Engineer: The target is dihydroneopterin aldolase from Lecanorineae: MPMDTISLRNFHMTAVIGPDAWNRPGKSQPILLTLKLLIDTTSAGTSDEIAHTFSYGQMCNDTTLLSDGHFRSIDELTTNLVGIALAKNWPGESLQISCVAPKALLRVEGGLGRDITLRKQWIESQTTRQQIWGWERHAWLVKKLKVACIIGVNPHERLEKQQVTINLEVVGAQGKDEEDGKEQNGEGKAPWATLVSRVCSVVERSEFQTLEALATLIARTCLEDFPIPQITVSTEKPSALTFVEGAGVEITRDRSFLNH

The starting nanobody, numbered sequentially, is: QVQLQESGGGLVQAGGSLRLSCAASGSTSDMNSAGWYRQAPGKEREFVATITESGFTNYADSVKGRFTISRDNAKNTVYLQMNSLKPEDTAVYYCAVTLETRGDTRYFTLYWGQGTQVTVSS

Computed backbone of the complex, before any changes:
Amino acid sequence: MPMDTISLRNFHMTAVIGPDAWNRPGKSQPILLTLKLLIDTTSAGTSDEIAHTFSYGQMCNDTTLLSDGHFRSIDELTTNLVGIALAKNWPGESLQISCVAPKALLRVEGGLGRDITLRKQWIESQTTRQQIWGWERHAWLVKKLKVACIIGVNPHERLEKQQVTINLEVVGAQGKDEEDGKEQNGEGKAPWATLVSRVCSVVERSEFQTLEALATLIARTCLEDFPIPQITVSTEKPSALTFVEGAGVEITRDRSFLNH
Amino acid sequence: QVQLQESGGGLVQAGGSLRLSCAASGSTSDMNSAGWYRQAPGKEREFVATITESGFTNYADSVKGRFTISRDNAKNTVYLQMNSLKPEDTAVYYCAVTLETRGDTRYFTLYWGQGTQVTVSS
């Protein structure tokens, strides 16, 4: 039987998570949290008894403990949420955390996102089996970066810049995080602000006919200039077609692509 | 293995103070977060306070302004200073520490102390 999902969508809070979009330290920003638990709900669904279900209100109350917190990063915020979930004995086989800071990056209308999936696992020690919560997947997201450039094959598209919407997803390896070795470089600049600035620079000067070529340039730039193992790039331009609002391409590349 | 040892509990009159300690020993990695929880007879375990690696603190509304959590990372010890104690603060107090292990596999492990009794008489 497939496992069920219990979720808390778009919990609103504020916190300090490092420098803001203007590189000012100590400034509180809005945070949106979406939490998903992979859990068996069969007992609660068949009995309609509160004793057989996990309270959504409890989850919300527990998450409120992070409000107005001061964290070094989104990662510290999310790992403290994990600590609370563990100490409060949240049920389930998997916890998915989506943390979005919508005001973290200039020109990025959807903000900076952090997605983490934890899965319950067992490890054996010399005397006992120990339950752990392992990182199954984690990603960073740059949501809706807006950049104007020449793009398209039509004559009118060669004459005027169009605002392209760019989404980036950087998936990290399990147990390895490109952020771990950079805590000493926290002089108030975020690595994502530098990446976004670099992407804007190359896109603004580009004149590609195809979104595929534009997405490829963005992927190559990110992989060449930053310690990123894999990136997914989505590019979308406004559509003139009556029945669609935008045309887009999504590609995924890892560092082996740089050998081509 | 990590072991947590709580101390500092006991009997105190209403209005008094106690200081709880939670010392972590054994093979410790990075202490990600630490906290205090309490359980009164016949009730579920409830959150009291937590402290992040960066030193940010959070408190349950029922103890805010009366309790102070702190940590000494050099000693791997977490403290709870409890002032202006009330009879409703009577409970077994548990230390909880979340450790993050990093390497080829990154994961979290939760450790609990054995608990220390706090009793506040009228």
């Amino acid at each position: 039987m497939p496992m069920d999902t219990i979720s808390l969508r778009n919990f609103h809070m504020t916190a300090v998570i490092g420098p803001d979009a203007w590189n000012r330290p100590g400034k509180s920003q809005p945070i949106l949290l979406t939490l998903k638990l992979l859990i068996d709900t069969t007992s609660a669904g068949t009995s309609d008894e509160i004793a057989h279900t996990f309270s959504y209100g409890q989850m919300c109350n527990d998450t409120t403990l992070l409000s107005d917190g001061h964290f070094r990063s989104i990662d510290e915020l999310t790992t403290n949420l994990v600590g609370i979930a563990l100490a409060k004995n949240w049920p389930g086989e998997s916890l998915q955390i989506s943390c979005v800071a919508p005001k973290a990056l200039l020109r990025v209308e959807g903000g900076l996102g952090r997605d983490i999936t934890l899965r319950k696992q067992w490890i054996e020690s010399q005397t006992t089996r120990q339950q752990i919560w392992g990182w199954e997947r984690h990603a960073w997201l740059v949501k809706k970066l807006k950049v104007a450039c020449i793009i398209g094959v039509n004559p009118h598209e060669r004459l005027e810049k169009q605002q392209v919407t760019i989404n980036l997803e950087v998936v990290g390896a399990q147990g390895k995080d490109e952020e771990d070795g950079k805590e000493q470089n926290g002089e108030g600049k975020a690595p994502w602000a530098t990446l976004v600035s670099r992407v804007c620079s190359v896109v603004e000067r580009s004149e590609f006919q195809t979104l595929e070529a534009l997405a490829t340039l963005i992927a190559r730039t990110c992989l060449e200039d930053f310690p990123i193992p894999q990136i997914t790039v989505s590019t979308e331009k406004p559509s003139a077609l009556t029945f669609v609002e935008g045309a887009g391409v999504e590609i995924t590349r890892d560092r082996s692509f740089l050998n081509h | 293995q990590v072991q947590l040892q709580e101390s500092g509990g006991g009997l105190v009159q209403a209005g008094g103070s106690l200081r709880l300690s939670c010392a972590a020993s054994g093979s410790t990695s990075d202490m990600n977060s630490a906290g205090w929880y309490r359980q009164a007879p016949g009730k579920e375990r409830e959150f009291v306070a937590t402290i992040t690696e960066s030193g940010f603190t959070n408190y349950a509304d029922s103890v805010k302004g009366r309790f102070t959590i702190s940590r000494d990372n050099a000693k791997n010890t977490v403290y709870l200073q409890m002032n202006s104690l009330k009879p409703e603060d009577t409970a077994v107090y548990y230390c909880a520490v979340t450790l993050e292990t990093r390497g080829d596999t990154r994961y979290f492990t939760l450790y609990w102390g054995q608990g220390t009794q706090v009793t506040v008489s009228s």

Analyst: Every structure and binding outcome here is computed rather than measured.

Engineer: Should E53D, in CDR2, bind worse than the starting design?

Analyst: No, it is predicted to bind about the same. Shortening the side chain still leaves a negative charge near the target's Glu76. We keep the starting design.

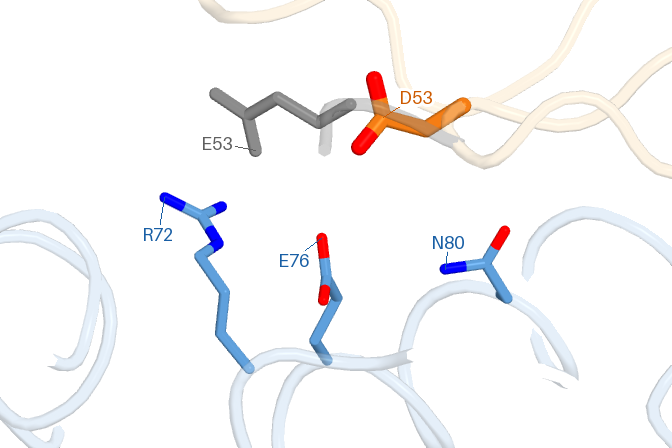
E53D near target Arg72, Glu76 and Asn80, with the old side chain gray, the new one orange and target residues blue. Each close-up shows one of several predicted models, with close polar atoms joined by dashes; the text follows the consensus of the predictions, so the two can differ.

Engineer: Would Y107S+F108I+L110R, in CDR3, tighten or loosen the nanobody's hold on the target?

Analyst: It is predicted to loosen it, so we drop this variant. Ser107 gives up the tyrosine's packing against target Ile123 and Ile132, and Ile108 no longer reaches target Leu118 or Trp135. Arg110 adds hydrogen bonds, but lost hydrophobic contact may outweigh them.

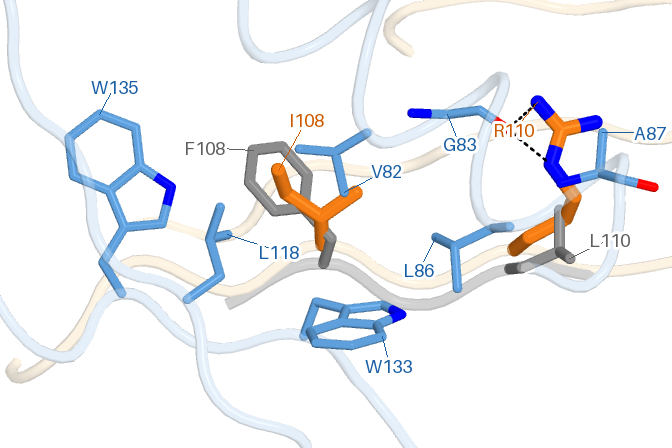
F108I and L110R with target Val82, Leu86, Leu118 and Trp135.

Engineer: What is your call on S54R in CDR2: keep, cut or indifferent?

Analyst: Indifferent; predicted binding is flat, so Ser54 stays. Arginine trades hydrogen bonds to target Glu76 for contact with the like-charged Arg72, while binder Arg106 gains a salt bridge to target Asp75.

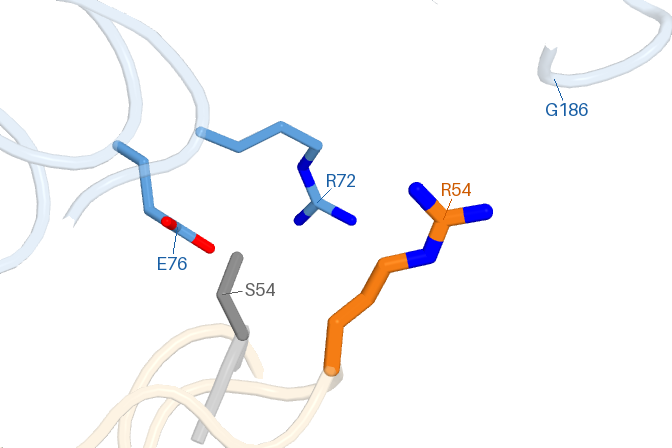
S54R near target Arg72 and Glu76.

Engineer: Should T105R, in CDR3, weaken binding?

Analyst: No, it is expected to bind better and becomes the best design so far. Threonine only grazes the target's Gln174 and Gly175, whereas the longer arginine hydrogen-bonds to Gln121. The binder also shifts, letting its Ser33 and Tyr37 bond to the target's helical backbone, so the gain may be distributed.

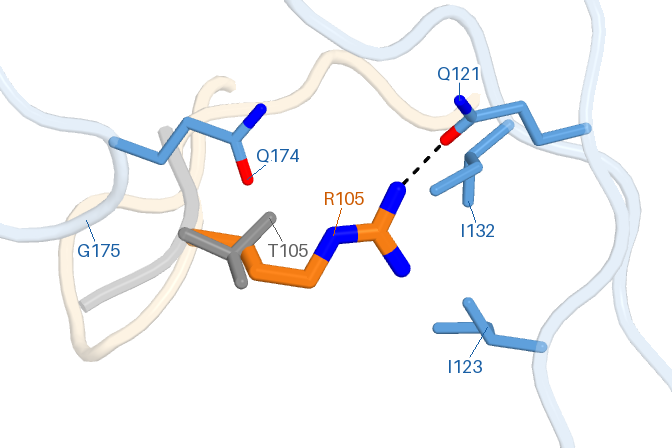
T105R with target Gln121, Gln174 and Gly175.

Engineer: On that background, would Y107N in CDR3 help or hurt?

Analyst: It hurts badly in the prediction, and we discard it. Asparagine retains contact with target Ile132 but loses Ile123, and the binder moves, breaking those new bonds from Ser33 and Tyr37. The aromatic ring probably anchors the loop on these isoleucines, which could also explain the round containing Y107S.

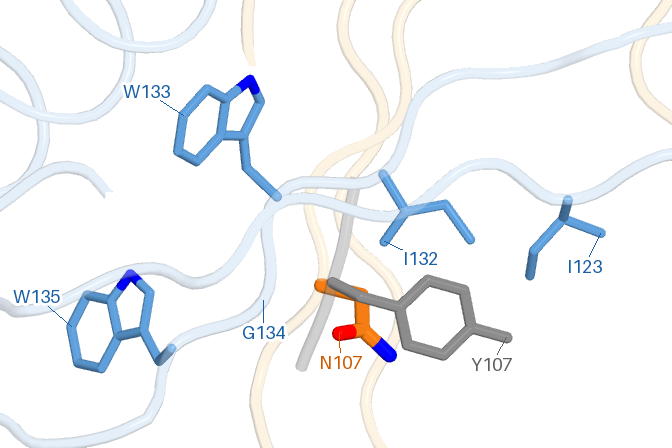
Y107N with target Ile123 and Ile132.

Engineer: Keep or cut N58D, in CDR2?

Analyst: Keep; modelled binding improves, making this the best design so far. Like asparagine, aspartate rests against target Leu65, but it adds a salt bridge to Lys88. That attraction seems to outweigh having the target's Asp62 nearby.

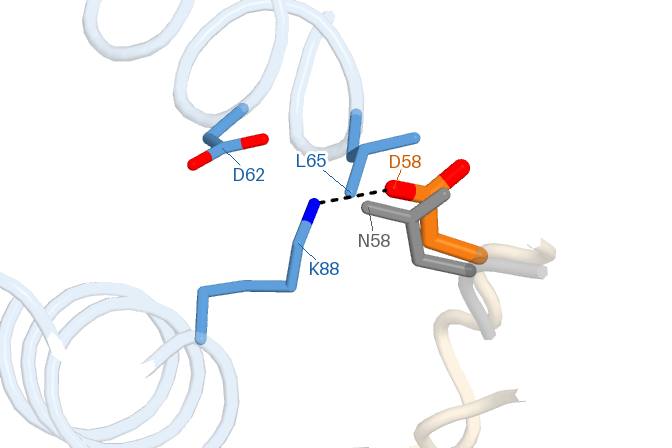
N58D among target Asp62, Leu65 and Lys88.

Engineer: Should F108I alone, in CDR3, bind worse than that?

Analyst: No, about the same is predicted, and we retain Phe108. Isoleucine loses target Val82 and Leu118 but holds Leu86, Trp135 and the backbone hydrogen bond with Trp133. A smaller hydrophobic side chain apparently suffices.

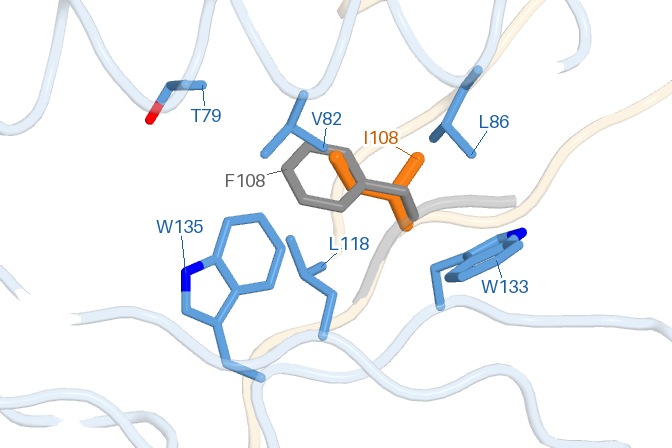
F108I with target Val82, Leu86, Leu118 and Trp135.

Engineer: Suppose we make F56T in CDR2. Better or worse?

Analyst: Worse, as modelled, so Phe56 stays. Its ring lies against target Leu66, Gly69 and Phe71, while threonine reaches only Leu65. Hydrogen bonds from binder Glu53 and Ser54 also disappear, so the cost may extend beyond the ring.

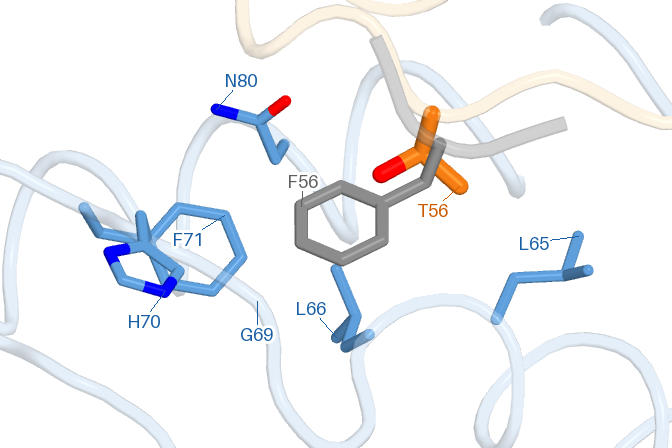
F56T near target Leu65, Leu66, Gly69 and Phe71.

Engineer: Your call on T52I+F108Y+T109K, across CDR2 and CDR3?

Analyst: Cut; predicted binding worsens. Ile52 cannot make threonine's hydrogen bond to target Asn80. Tyr108 preserves the packing and adds a bond to target Trp135, while Lys109 touches target Gln130 and Ile132 as before. Binder Glu53, Ser54 and Tyr111 lose hydrogen bonds too, and no single mutation can be blamed.

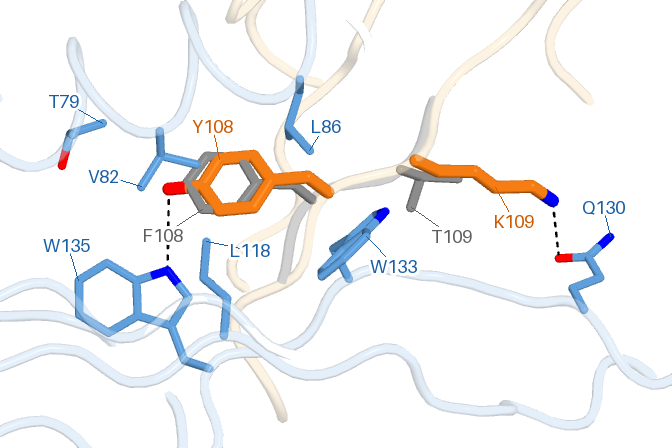
F108Y and T109K with target Leu118, Gln130 and Trp135.

Engineer: Should T52I+F56P+F108Y, in the same loops, bind worse than the best design so far?

Analyst: No, it is expected to bind similarly, and we leave it aside. Ile52 again loses the bond to target Asn80, Pro56 contacts only target Leu65, and Tyr108 now bonds to target Thr79. The contacts don't explain why this holds up when F56T does not.

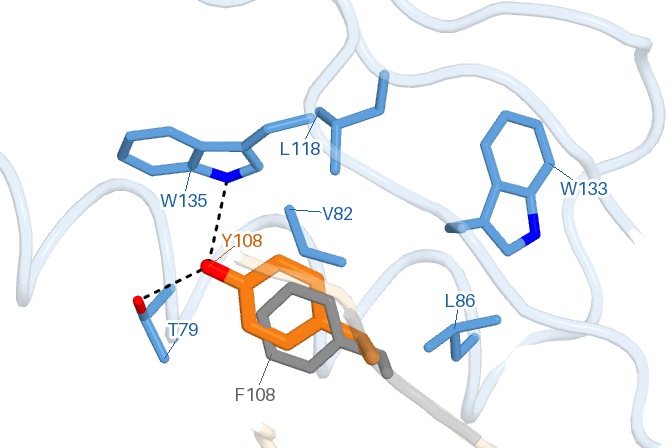
F108Y with target Thr79, Val82 and Leu118.

Engineer: Would N32V+E53S+F108Y, one mutation in each CDR, be better or worse?

Analyst: Better, by prediction; this becomes the best design so far. Val32 packs against target Thr79 in place of a hydrogen bond to its backbone. Ser53 gives up bonds to target Thr79 and Asn80, but removes a negative charge from the vicinity of Glu76. Tyr108 adds its bond to target Trp135. The credit belongs to the combination.

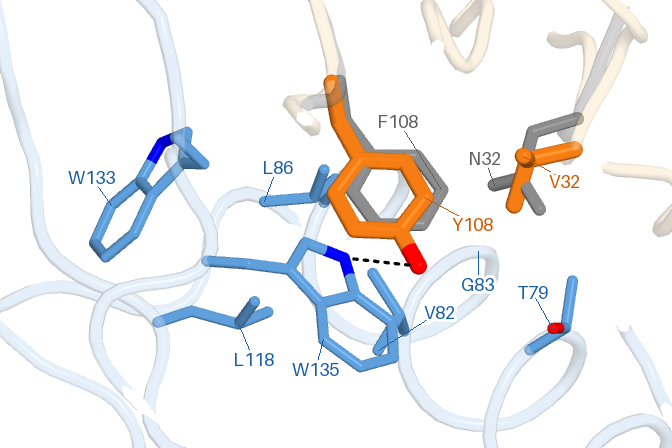
F108Y and N32V with target Thr79, Val82 and Trp135.

Engineer: Keep or cut S53R+R102K+Y111N, in CDR2 and CDR3?

Analyst: Indifferent; computed binding is level, so nothing carries forward. Arg53, like serine, hardly meets the target. Lys102 loses arginine's links to target Glu178 and Asp180, while Asn111 gains a hydrogen bond to target Gln130. Either these changes offset each other or those contacts matter little.

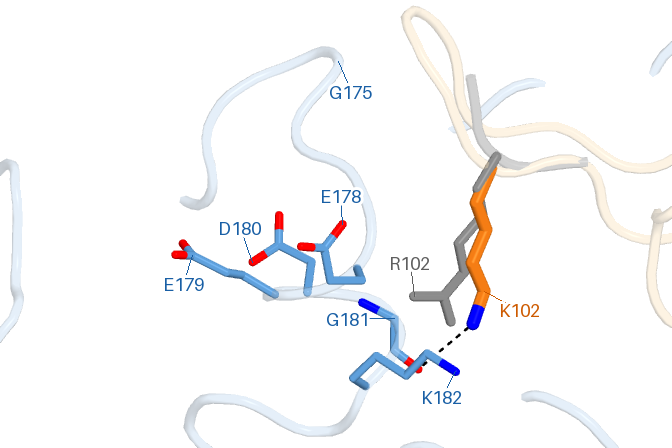
R102K near target Glu178 and Asp180.

Engineer: Should S54V+F56P+D104P, also in CDR2 and CDR3, weaken binding?

Analyst: No, the prediction is about the same, and we pass over it. Val54 loses serine's side-chain bond to target Asn80 but packs against Phe71 and Glu76, perhaps compensating for the ring lost at binder position 56. Pro104, like aspartate, only brushes the target.

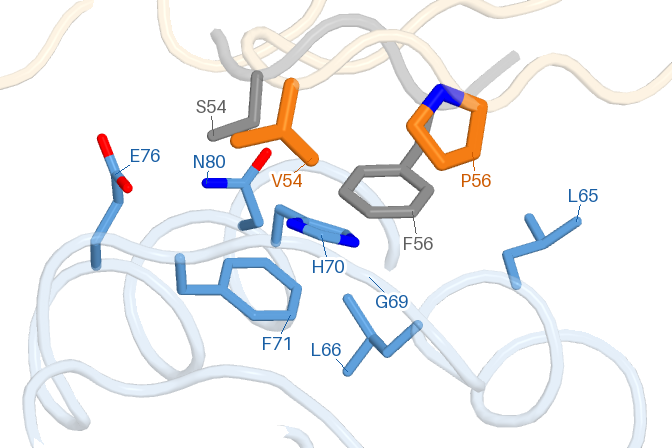
S54V and F56P with target Leu65, Phe71, Glu76 and Asn80.

Engineer: Would D58N+R105F+Y111P, again in CDR2 and CDR3, help or hurt?

Analyst: Predicted binding is far worse, so we drop it. Asn58 loses the salt bridge to target Lys88, and Phe105 replaces the bond to target Gln121 with packing on Gly134. Position 111 has little contact either way. Losing both polar links is a plausible cause, though proline could also disturb the loop.

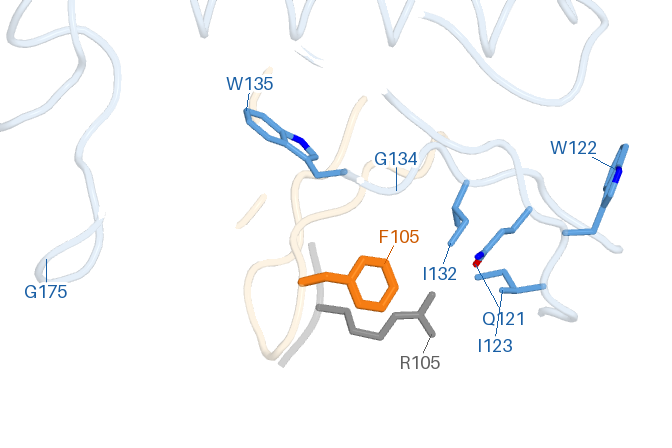
R105F with target Gln121 and Gly134.

Engineer: And your call on D58N alone, in CDR2?

Analyst: Cut; modelled binding worsens. Contact with target Leu65 survives, but the Lys88 salt bridge goes, again suggesting that the charge matters. The drop is smaller than with all three mutations, so R105F, Y111P or both probably add to that loss.

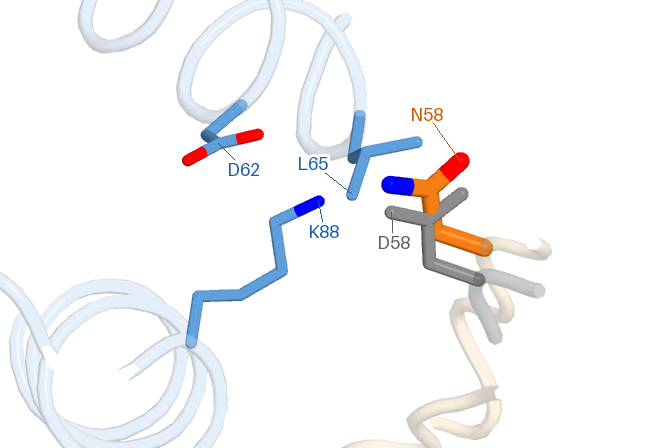
D58N among target Asp62, Leu65 and Lys88.

Engineer: Which design comes out best overall?

Analyst: The one with N32V+E53S+N58D+T105R+F108Y, predicted to bind far better than the start, with a confidently modelled interface: QVQLQESGGGLVQAGGSLRLSCAASGSTSDMVSAGWYRQAPGKEREFVATITSSGFTDYADSVKGRFTISRDNAKNTVYLQMNSLKPEDTAVYYCAVTLETRGDRRYYTLYWGQGTQVTVSS

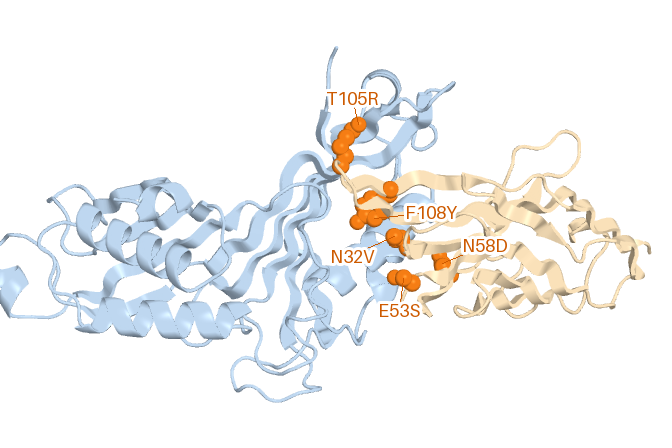
The final complex, with the target pale blue, the binder pale orange and side chains that differ from the start as orange spheres.

Engineer: What does this target want from a binder?

Analyst: The predictions favor a CDR3 that pairs its backbone with the target's Trp133 and Trp135. Binder position 107 wants tyrosine against target Ile123 and Ile132, while 108 accepts phenylalanine, isoleucine or tyrosine in the hydrophobic patch around target Leu86 and Trp135. They also favor binder Arg105 reaching target Gln121 and binder Asp58 pairing with target Lys88. Val32, Ser53 and Tyr108 are favored only as a set.

Avoid small polar residues at binder position 107, a neutral amide at 58 and threonine at 56, where phenylalanine covers the target's Leu66 and Phe71 and proline is tolerated only in the combinations tried. Binder positions 53 and 54 appear more forgiving.